Designing a minibinder for the S23 ribosomal protein

The target is the bacterial S23 ribosomal protein: MNYFKELKVWQKAIDLVTDTYLKSMTFPKEEIYGLTSQIRRSAVSVPSNIAEGCGRKSNKDFSNFLGIALGSAFEFETQLIICKNIDYINAIDFQKLEEEVHYIQNMIIKLQSTL

The starting binder is: GIHLDMTREEMVELVKKQIEKLEKEGDDNAKTIRNALKVIQAYPDDPNIQDLLLFVAAVTIMVNQ

The predicted pose of the binder on its target:
């Protein structure tokens, strides 16, 4: 059964993917199979696992997929911090993406607590 | 519905049709799905785009049920 709250976190996760692709456009070409690909993959994994969980009937299965999505959101944040530290992304864009992924992490944790 | 043999272009057209249905119904998911589709179409050679397209198509069908 889909909850409206689950759809909200999925929508936010898609927004994160959109912003990640836009902000990583200026990364050096040398990173296309490195950090650019890795951070885009982590971002995509978040809404993908939320959607997979929404298709499951049991709360246990849903919680397991939310756990995977949460792990991807932390992996994304780690990669985002690296991008900031090596100056691939400026402070303003970093702050925005960090706020987005923190919001998603918190929503996933809260949703899991209700299952 | 979605078939494993569908081309990327066929999947995009399926998603576009479902977006139109959602927009006529005033469903807020239409905007999110349209934004995801813009990314898919802007970065066709990115290795992650096929996975994103598959999940967007699946969610689009789920939301329309």
């Amino acid at each position: 059964m889909n909850y409206f709250k689950e759809l909200k976190v999925w929508q936010k996760a898609i927004d994160l993917v959109t912003d990640t692709y836009l902000k990583s456009m200026t990364f050096p070409k040398e990173e296309i199979y490195g950090l650019t690909s890795q951070i885009r993959r982590s971002a995509v994994s978040v809404p993908s696992n939320i959607a997979e969980g929404c298709g499951r009937k049991s709360n246990k299965d849903f919680s397991n997929f939310l756990g995977i999505a949460l792990g991807s959101a932390f992996e994304f944040e780690t990669q985002l911090i690296i991008c900031k530290n090596i100056d691939y992304i400026n402070a303003i864009d970093f702050q925005k993406l960090e706020e987005e992924v923190h919001y998603i992490q918190n929503m996933i944790i809260k949703l899991q607590s209700t299952l | 519905g979605i078939h494993l043999d569908m081309t990327r272009e066929e999947m995009v057209e399926l998603v576009k049709k479902q977006i139109e249905k959602l927009e006529k119904e005033g469903d807020d998911n239409a905007k999110t799905i349209r934004n995801a589709l813009k990314v898919i179409q802007a970065y066709p050679d990115d290795p992650n785009i096929q996975d994103l397209l598959l999940f967007v198509a699946a969610v689009t069908i789920m939301v329309n049920q």

All structures and binding effects here are computed rather than measured, so they may be mistaken.

Problem. The binder's Asp46 hydrogen-bonds to target Tyr21 and forms a salt bridge with Arg40, while its Val59 rests on target Trp10 and Ala51. Would Asp46Ile+Val59Met be a gain or a loss for binding?

Solution. A predicted loss, so the starting binder remains the current lead. No reliable bound structure emerges. Isoleucine cannot make aspartate's polar contacts, but either replacement could be responsible.

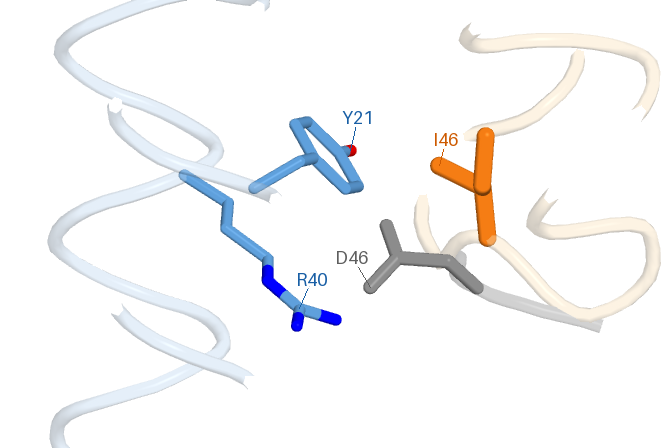
Asp46Ile laid onto the earlier pose, with the old side chain gray, the new one orange, and target Tyr21 and Arg40 blue. Only one of the repeated predictions is pictured each time, with dashes for its possible hydrogen bonds; the description keeps to bonds found in a majority of the models.

Problem. Ile33, on the binder's second helix, lies against target Trp10. What happens to binding with Ile33Tyr?

Solution. Predicted binding improves greatly, and this design becomes the current lead. Tyrosine touches the same tryptophan, and its aromatic ring probably suits that flat surface better. Nearby, binder Asn29 settles against target Gln11, while binder Ala36 eases off target Ile14.

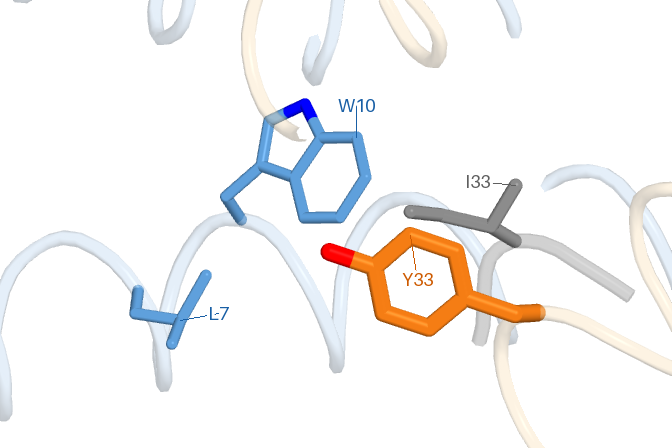
Ile33Tyr beside target Leu7 and Trp10.

Problem. Binder Asn35 grazes target Thr18, and Phe55, on the binder's third helix, covers target Ser48 and Ala51. Explain what Asn35Gln+Phe55Leu does to binding.

Solution. It impairs predicted binding and is dropped. Gln35 sits against target Thr18, while Leu55 keeps target Ser48 and trades Ala51 for Pro47. These contacts do not clearly explain the decline.

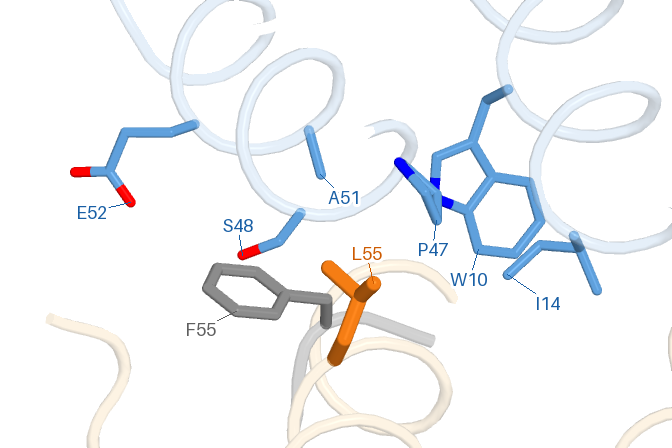
Phe55Leu among target Trp10, Pro47, Ser48 and Ala51.

Problem. Binder Val39 meets target Thr18 and Tyr21, and binder Val56 meets target Trp10. Would Val39Trp+Val56Tyr be a gain or a loss?

Solution. A large predicted loss, so both valines stay. The binder cannot be placed with confidence, perhaps because one or both bulky rings crowd the interface.

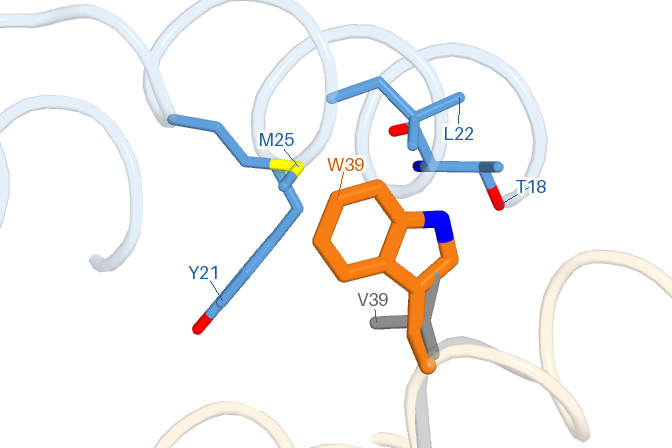
Val39Trp laid onto the earlier pose, near target Thr18, Tyr21, Leu22 and Met25.

Problem. Binder Ala36 brushes target Ile14 and Thr18, and Asp46, in a binder loop, touches and hydrogen-bonds to target Tyr21. What happens if we go with Ala36Leu+Asp46Ala?

Solution. Modelled binding gets much weaker, and the pair is set aside. The bound arrangement is uncertain. Crowding by leucine, the missing hydrogen bond, or both could be the cause.

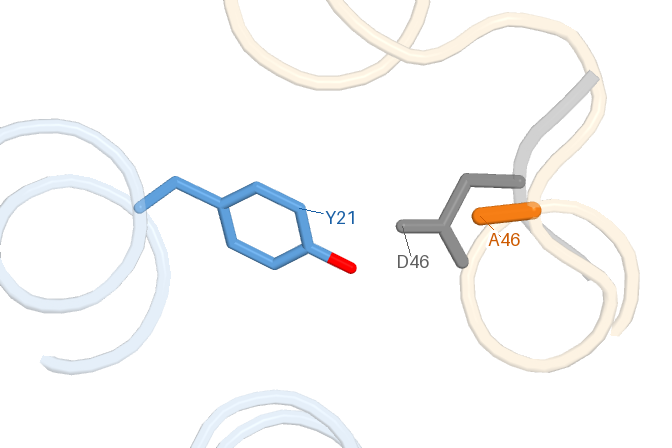
Asp46Ala beside target Tyr21.

Problem. Binder Phe55 lies over target Ser48 and Ala51. Explain the effect of Phe55Thr.

Solution. It greatly enhances predicted binding and joins the current lead. Threonine fits against target Trp10, Pro47 and Ser48 and hydrogen-bonds to that serine, suggesting that a compact side chain with a hydroxyl suits this partly polar patch. Elsewhere, binder Asp46 regains its salt bridge to target Arg40, and binder Leu52 reaches target Val17. Binder Asn48 leaves target Val44 and bonds to the backbone of target Ser37.

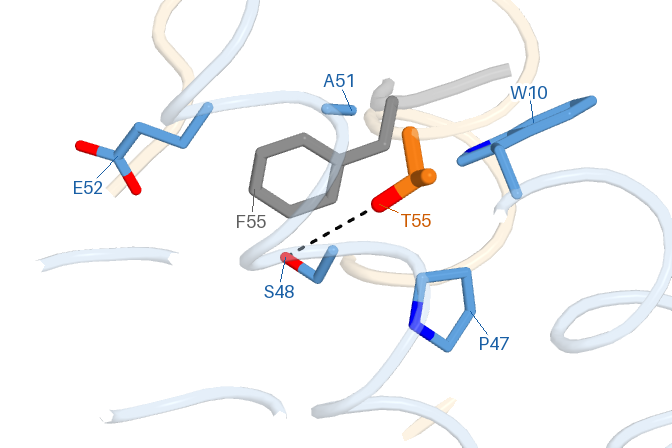
Phe55Thr among target Trp10, Pro47, Ser48 and Ala51.

Problem. Leu52, on the binder's third helix, touches target Val17 and Val44. Would Leu52Phe be a gain or a loss?

Solution. Neither one, by prediction, so leucine stays. The ring adds target Ile14 and Thr18 to those contacts, but leucine apparently supplies enough hydrophobic surface already.

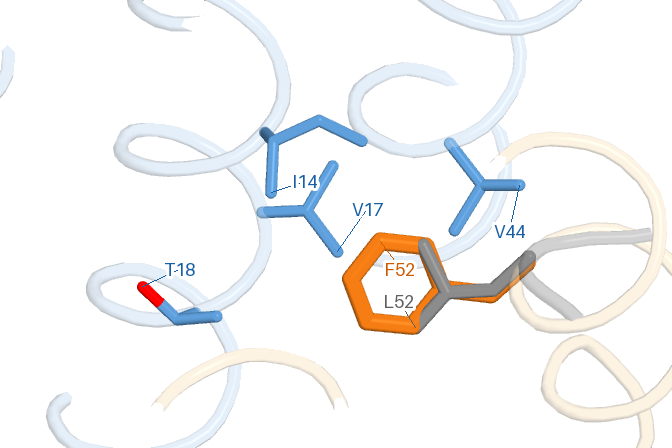
Leu52Phe with target Ile14, Val17, Thr18 and Val44.

Problem. Binder Thr55 nestles against target Trp10, Pro47 and Ser48, hydrogen-bonding to the serine. What happens with Thr55Met?

Solution. Predicted binding gets weaker, and threonine is kept. Methionine also reaches target Ile14 and Ala51 but gives up the hydrogen bond. The binder also loses its salt bridge to target Arg40, its bond to target Ser37 and Leu52's contact with target Val44. The longer side chain may nudge the helix out of place.

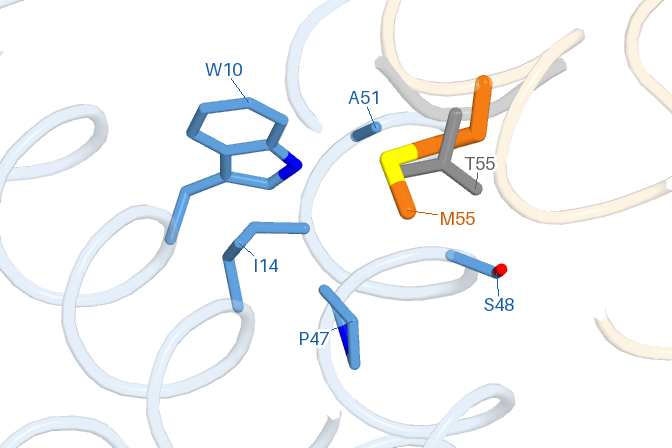
Thr55Met with target Trp10, Ile14, Pro47, Ser48 and Ala51.

Problem. Arg8, on the binder's first helix, has no lasting contact with the target. Explain what Arg8Tyr does.

Solution. It leaves computed binding about the same and is not adopted. Tyrosine finds no steady partner either, probably because the position is too far from the interface.

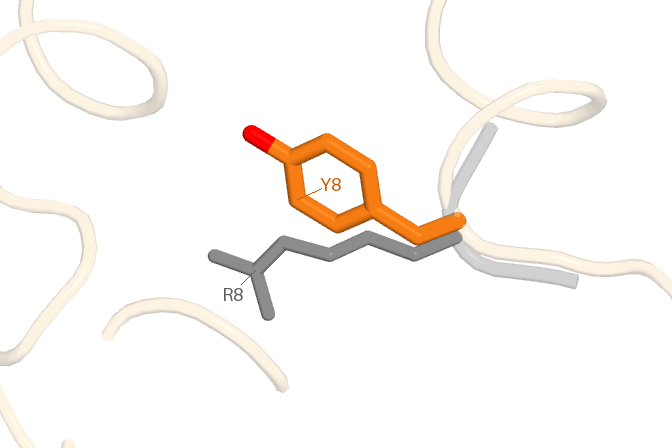
Arg8Tyr, with no target residue near enough to draw.

Problem. Binder Asn35 now rests on target Thr18, and the binder's loop residue Tyr43 on target Tyr21. Would Asn35Glu+Tyr43Leu be a gain or a loss?

Solution. A large predicted loss, so the current lead stands. With no dependable bound structure, the effect of the added charge cannot be separated from that of the leucine.

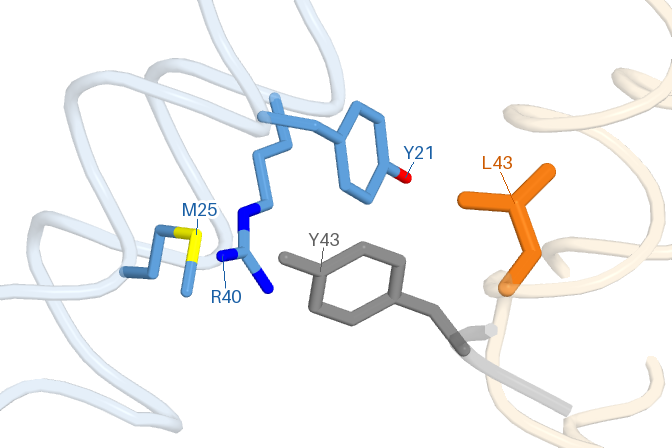
Tyr43Leu laid onto the earlier pose, near target Tyr21, Met25 and Arg40.

Problem. Binder Pro47 skims target Ser37, while binder Asn48 bonds to that serine's backbone and leans on target Arg41. What happens with Pro47Ser+Asn48Trp?

Solution. Nothing really; predicted binding is roughly unchanged, and neither is kept. Ser47 makes no steady contact. Trp48 retains the backbone bond, also bonds to the serine's side chain, and spreads over target Arg40, Arg41 and Val44. Why this brings no benefit is unclear.

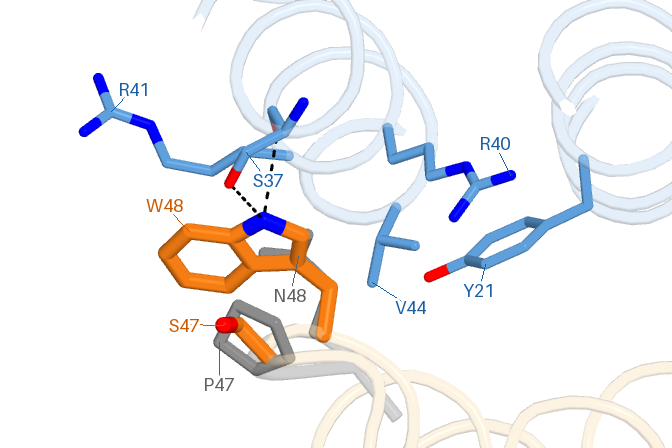
Pro47Ser+Asn48Trp near target Ser37, Arg40, Arg41 and Val44.

Problem. Binder Asn29 touches and hydrogen-bonds to target Gln11, and binder Ile49 presses on target Tyr21. Explain what Asn29Ser+Ile49Ala does.

Solution. It enhances predicted binding, and both replacements enter the current lead. Ser29 only grazes Gln11, while Ala49 hydrogen-bonds to Tyr21 through its own backbone. Binder Tyr43 and Asn48 settle against target Arg40. Binder Asp46 loses its salt bridge and its packing against Tyr21, and binder Leu52 leaves target Val44. The smaller alanine may let this region sit closer, though neither replacement is tested alone.

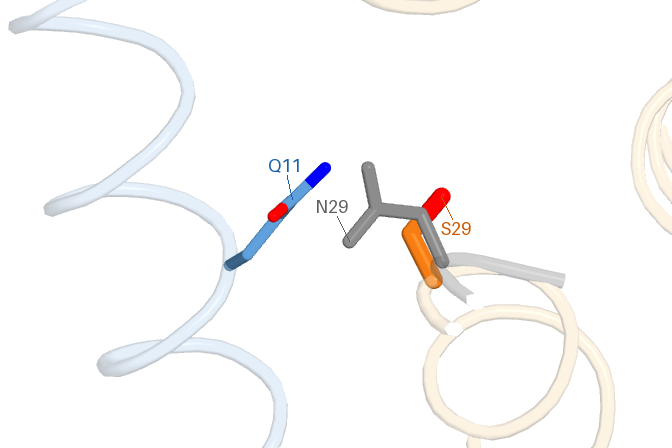
Asn29Ser beside target Gln11.

Problem. Met62, near the end of the binder's third helix, contacts target Ala51 and Cys54. Would Met62Leu be a gain or a loss?

Solution. Neither is predicted, and methionine stays. Leucine keeps target Cys54 and swaps Ala51 for Tyr3, seemingly an even hydrophobic trade.

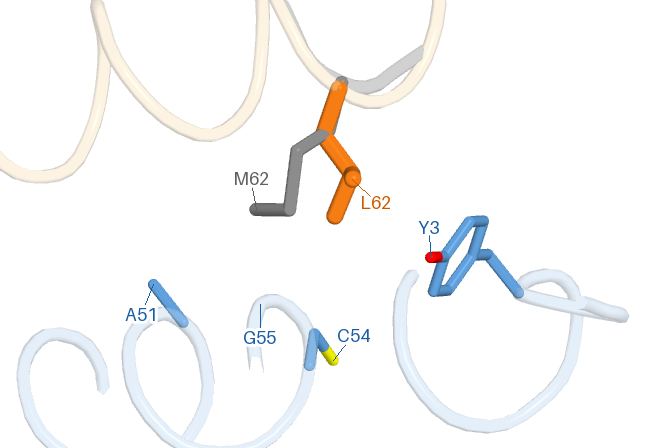
Met62Leu with target Tyr3, Ala51, Cys54 and Gly55.

Problem. Binder Asp51 only just reaches target Val44 and Ser48. What happens if we go with Asp51Glu?

Solution. Modelled binding hardly changes, so aspartate remains. The longer glutamate lies against both residues and hydrogen-bonds to the serine, but binder Val59 loses target Ala51, which may offset this.

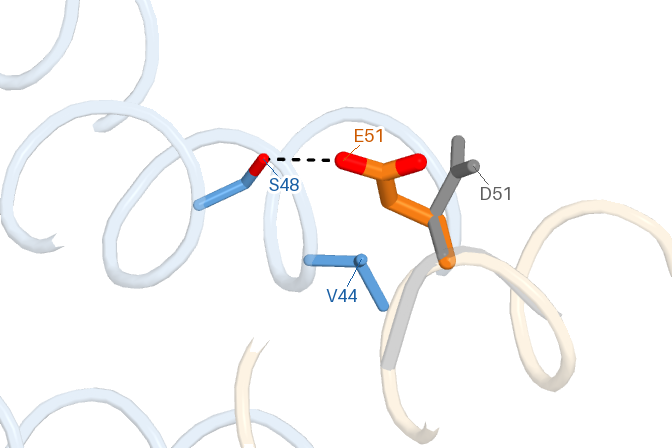
Asp51Glu beside target Val44 and Ser48.

Problem. Binder Met62 still sits on target Ala51 and Cys54. Explain the effect of Met62Phe.

Solution. It leaves predicted binding essentially unchanged and is not carried forward. Like leucine, phenylalanine touches target Tyr3 and Cys54, so this spot appears to accept several hydrophobic shapes.

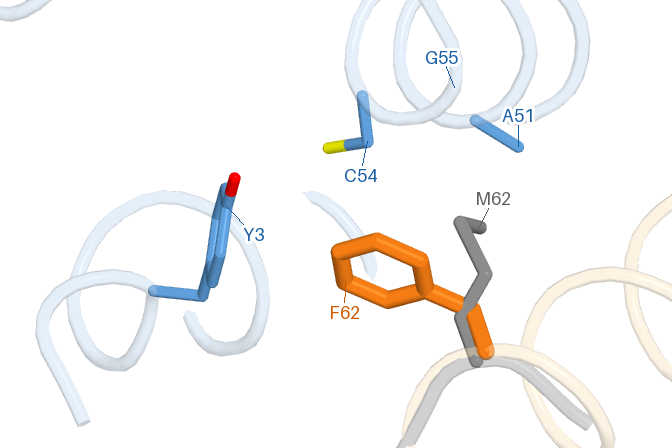
Met62Phe with target Tyr3, Ala51, Cys54 and Gly55.

Problem. Binder Tyr43 lies against target Tyr21 and Arg40, and binder Asp51 brushes target Val44 and Ser48. Would Tyr43Asn+Asp51Glu be a gain or a loss?

Solution. Neither one, as computed, so the current lead holds. Asn43 keeps only target Tyr21, while binder Asp46 recovers its packing there and its salt bridge to target Arg40. The contact changes seen with Asp51Glu alone recur. Since that replacement is neutral by itself, the ring at binder position 43 seems dispensable.

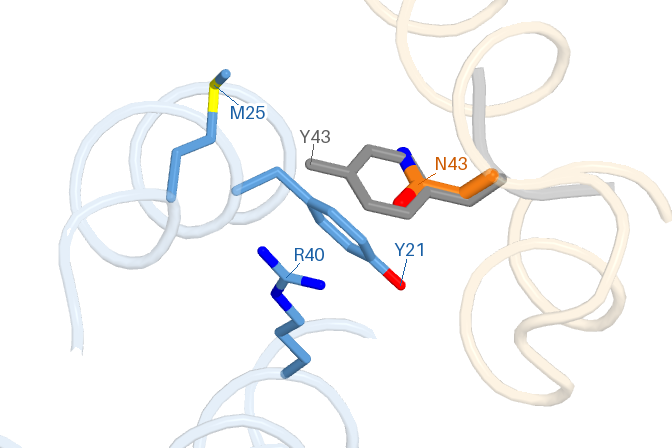
Tyr43Asn near target Tyr21, Met25 and Arg40.

The best design overall carries Asn29Ser+Ile33Tyr+Ile49Ala+Phe55Thr. It has a confidently modelled interface and is predicted to bind far better than the start.

Its sequence is: GIHLDMTREEMVELVKKQIEKLEKEGDDSAKTYRNALKVIQAYPDDPNAQDLLLTVAAVTIMVNQ

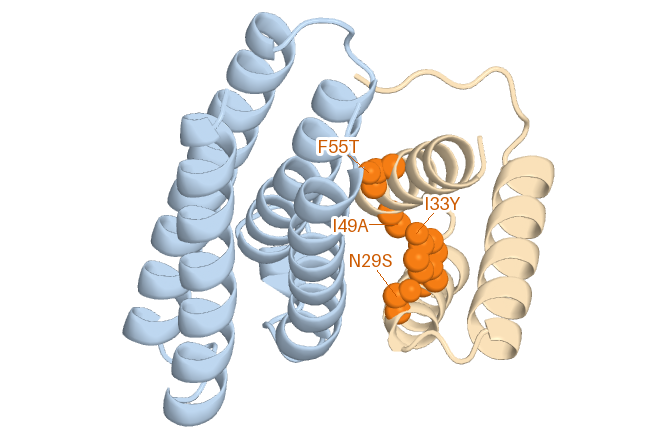
The whole final complex, with the target pale blue, the binder pale orange, and side chains that differ from the start as orange spheres.

The predictions favor a binder that presents its second and third helices to the target's helical face around Trp10 and Tyr21. The clearest preferences lie beside target Trp10: an aromatic tyrosine at binder position 33 and a small, hydrogen-bonding threonine at 55. In the final model, that threonine bonds to target Trp10 and the Pro47 backbone while resting on Ser48. Binder valines 56 and 59 complete this patch, and binder Thr32 bonds to target Asp15 nearby.

Around target Tyr21, the favored binder has valine at 39, a hydrogen-bonding aspartate at 46 and a small alanine at 49, the last supported only together with serine at 29. Binder positions 52 and 62 accept different hydrophobic side chains, and added contacts at 48, 51 or 52 bring no predicted gain.

The predictions argue against large nonpolar side chains at binder position 55. Less certainly, because the replacements come in pairs, they also disfavor bulky rings at 39 and 56, a nonpolar residue at 46, and glutamate at 35 combined with leucine at 43.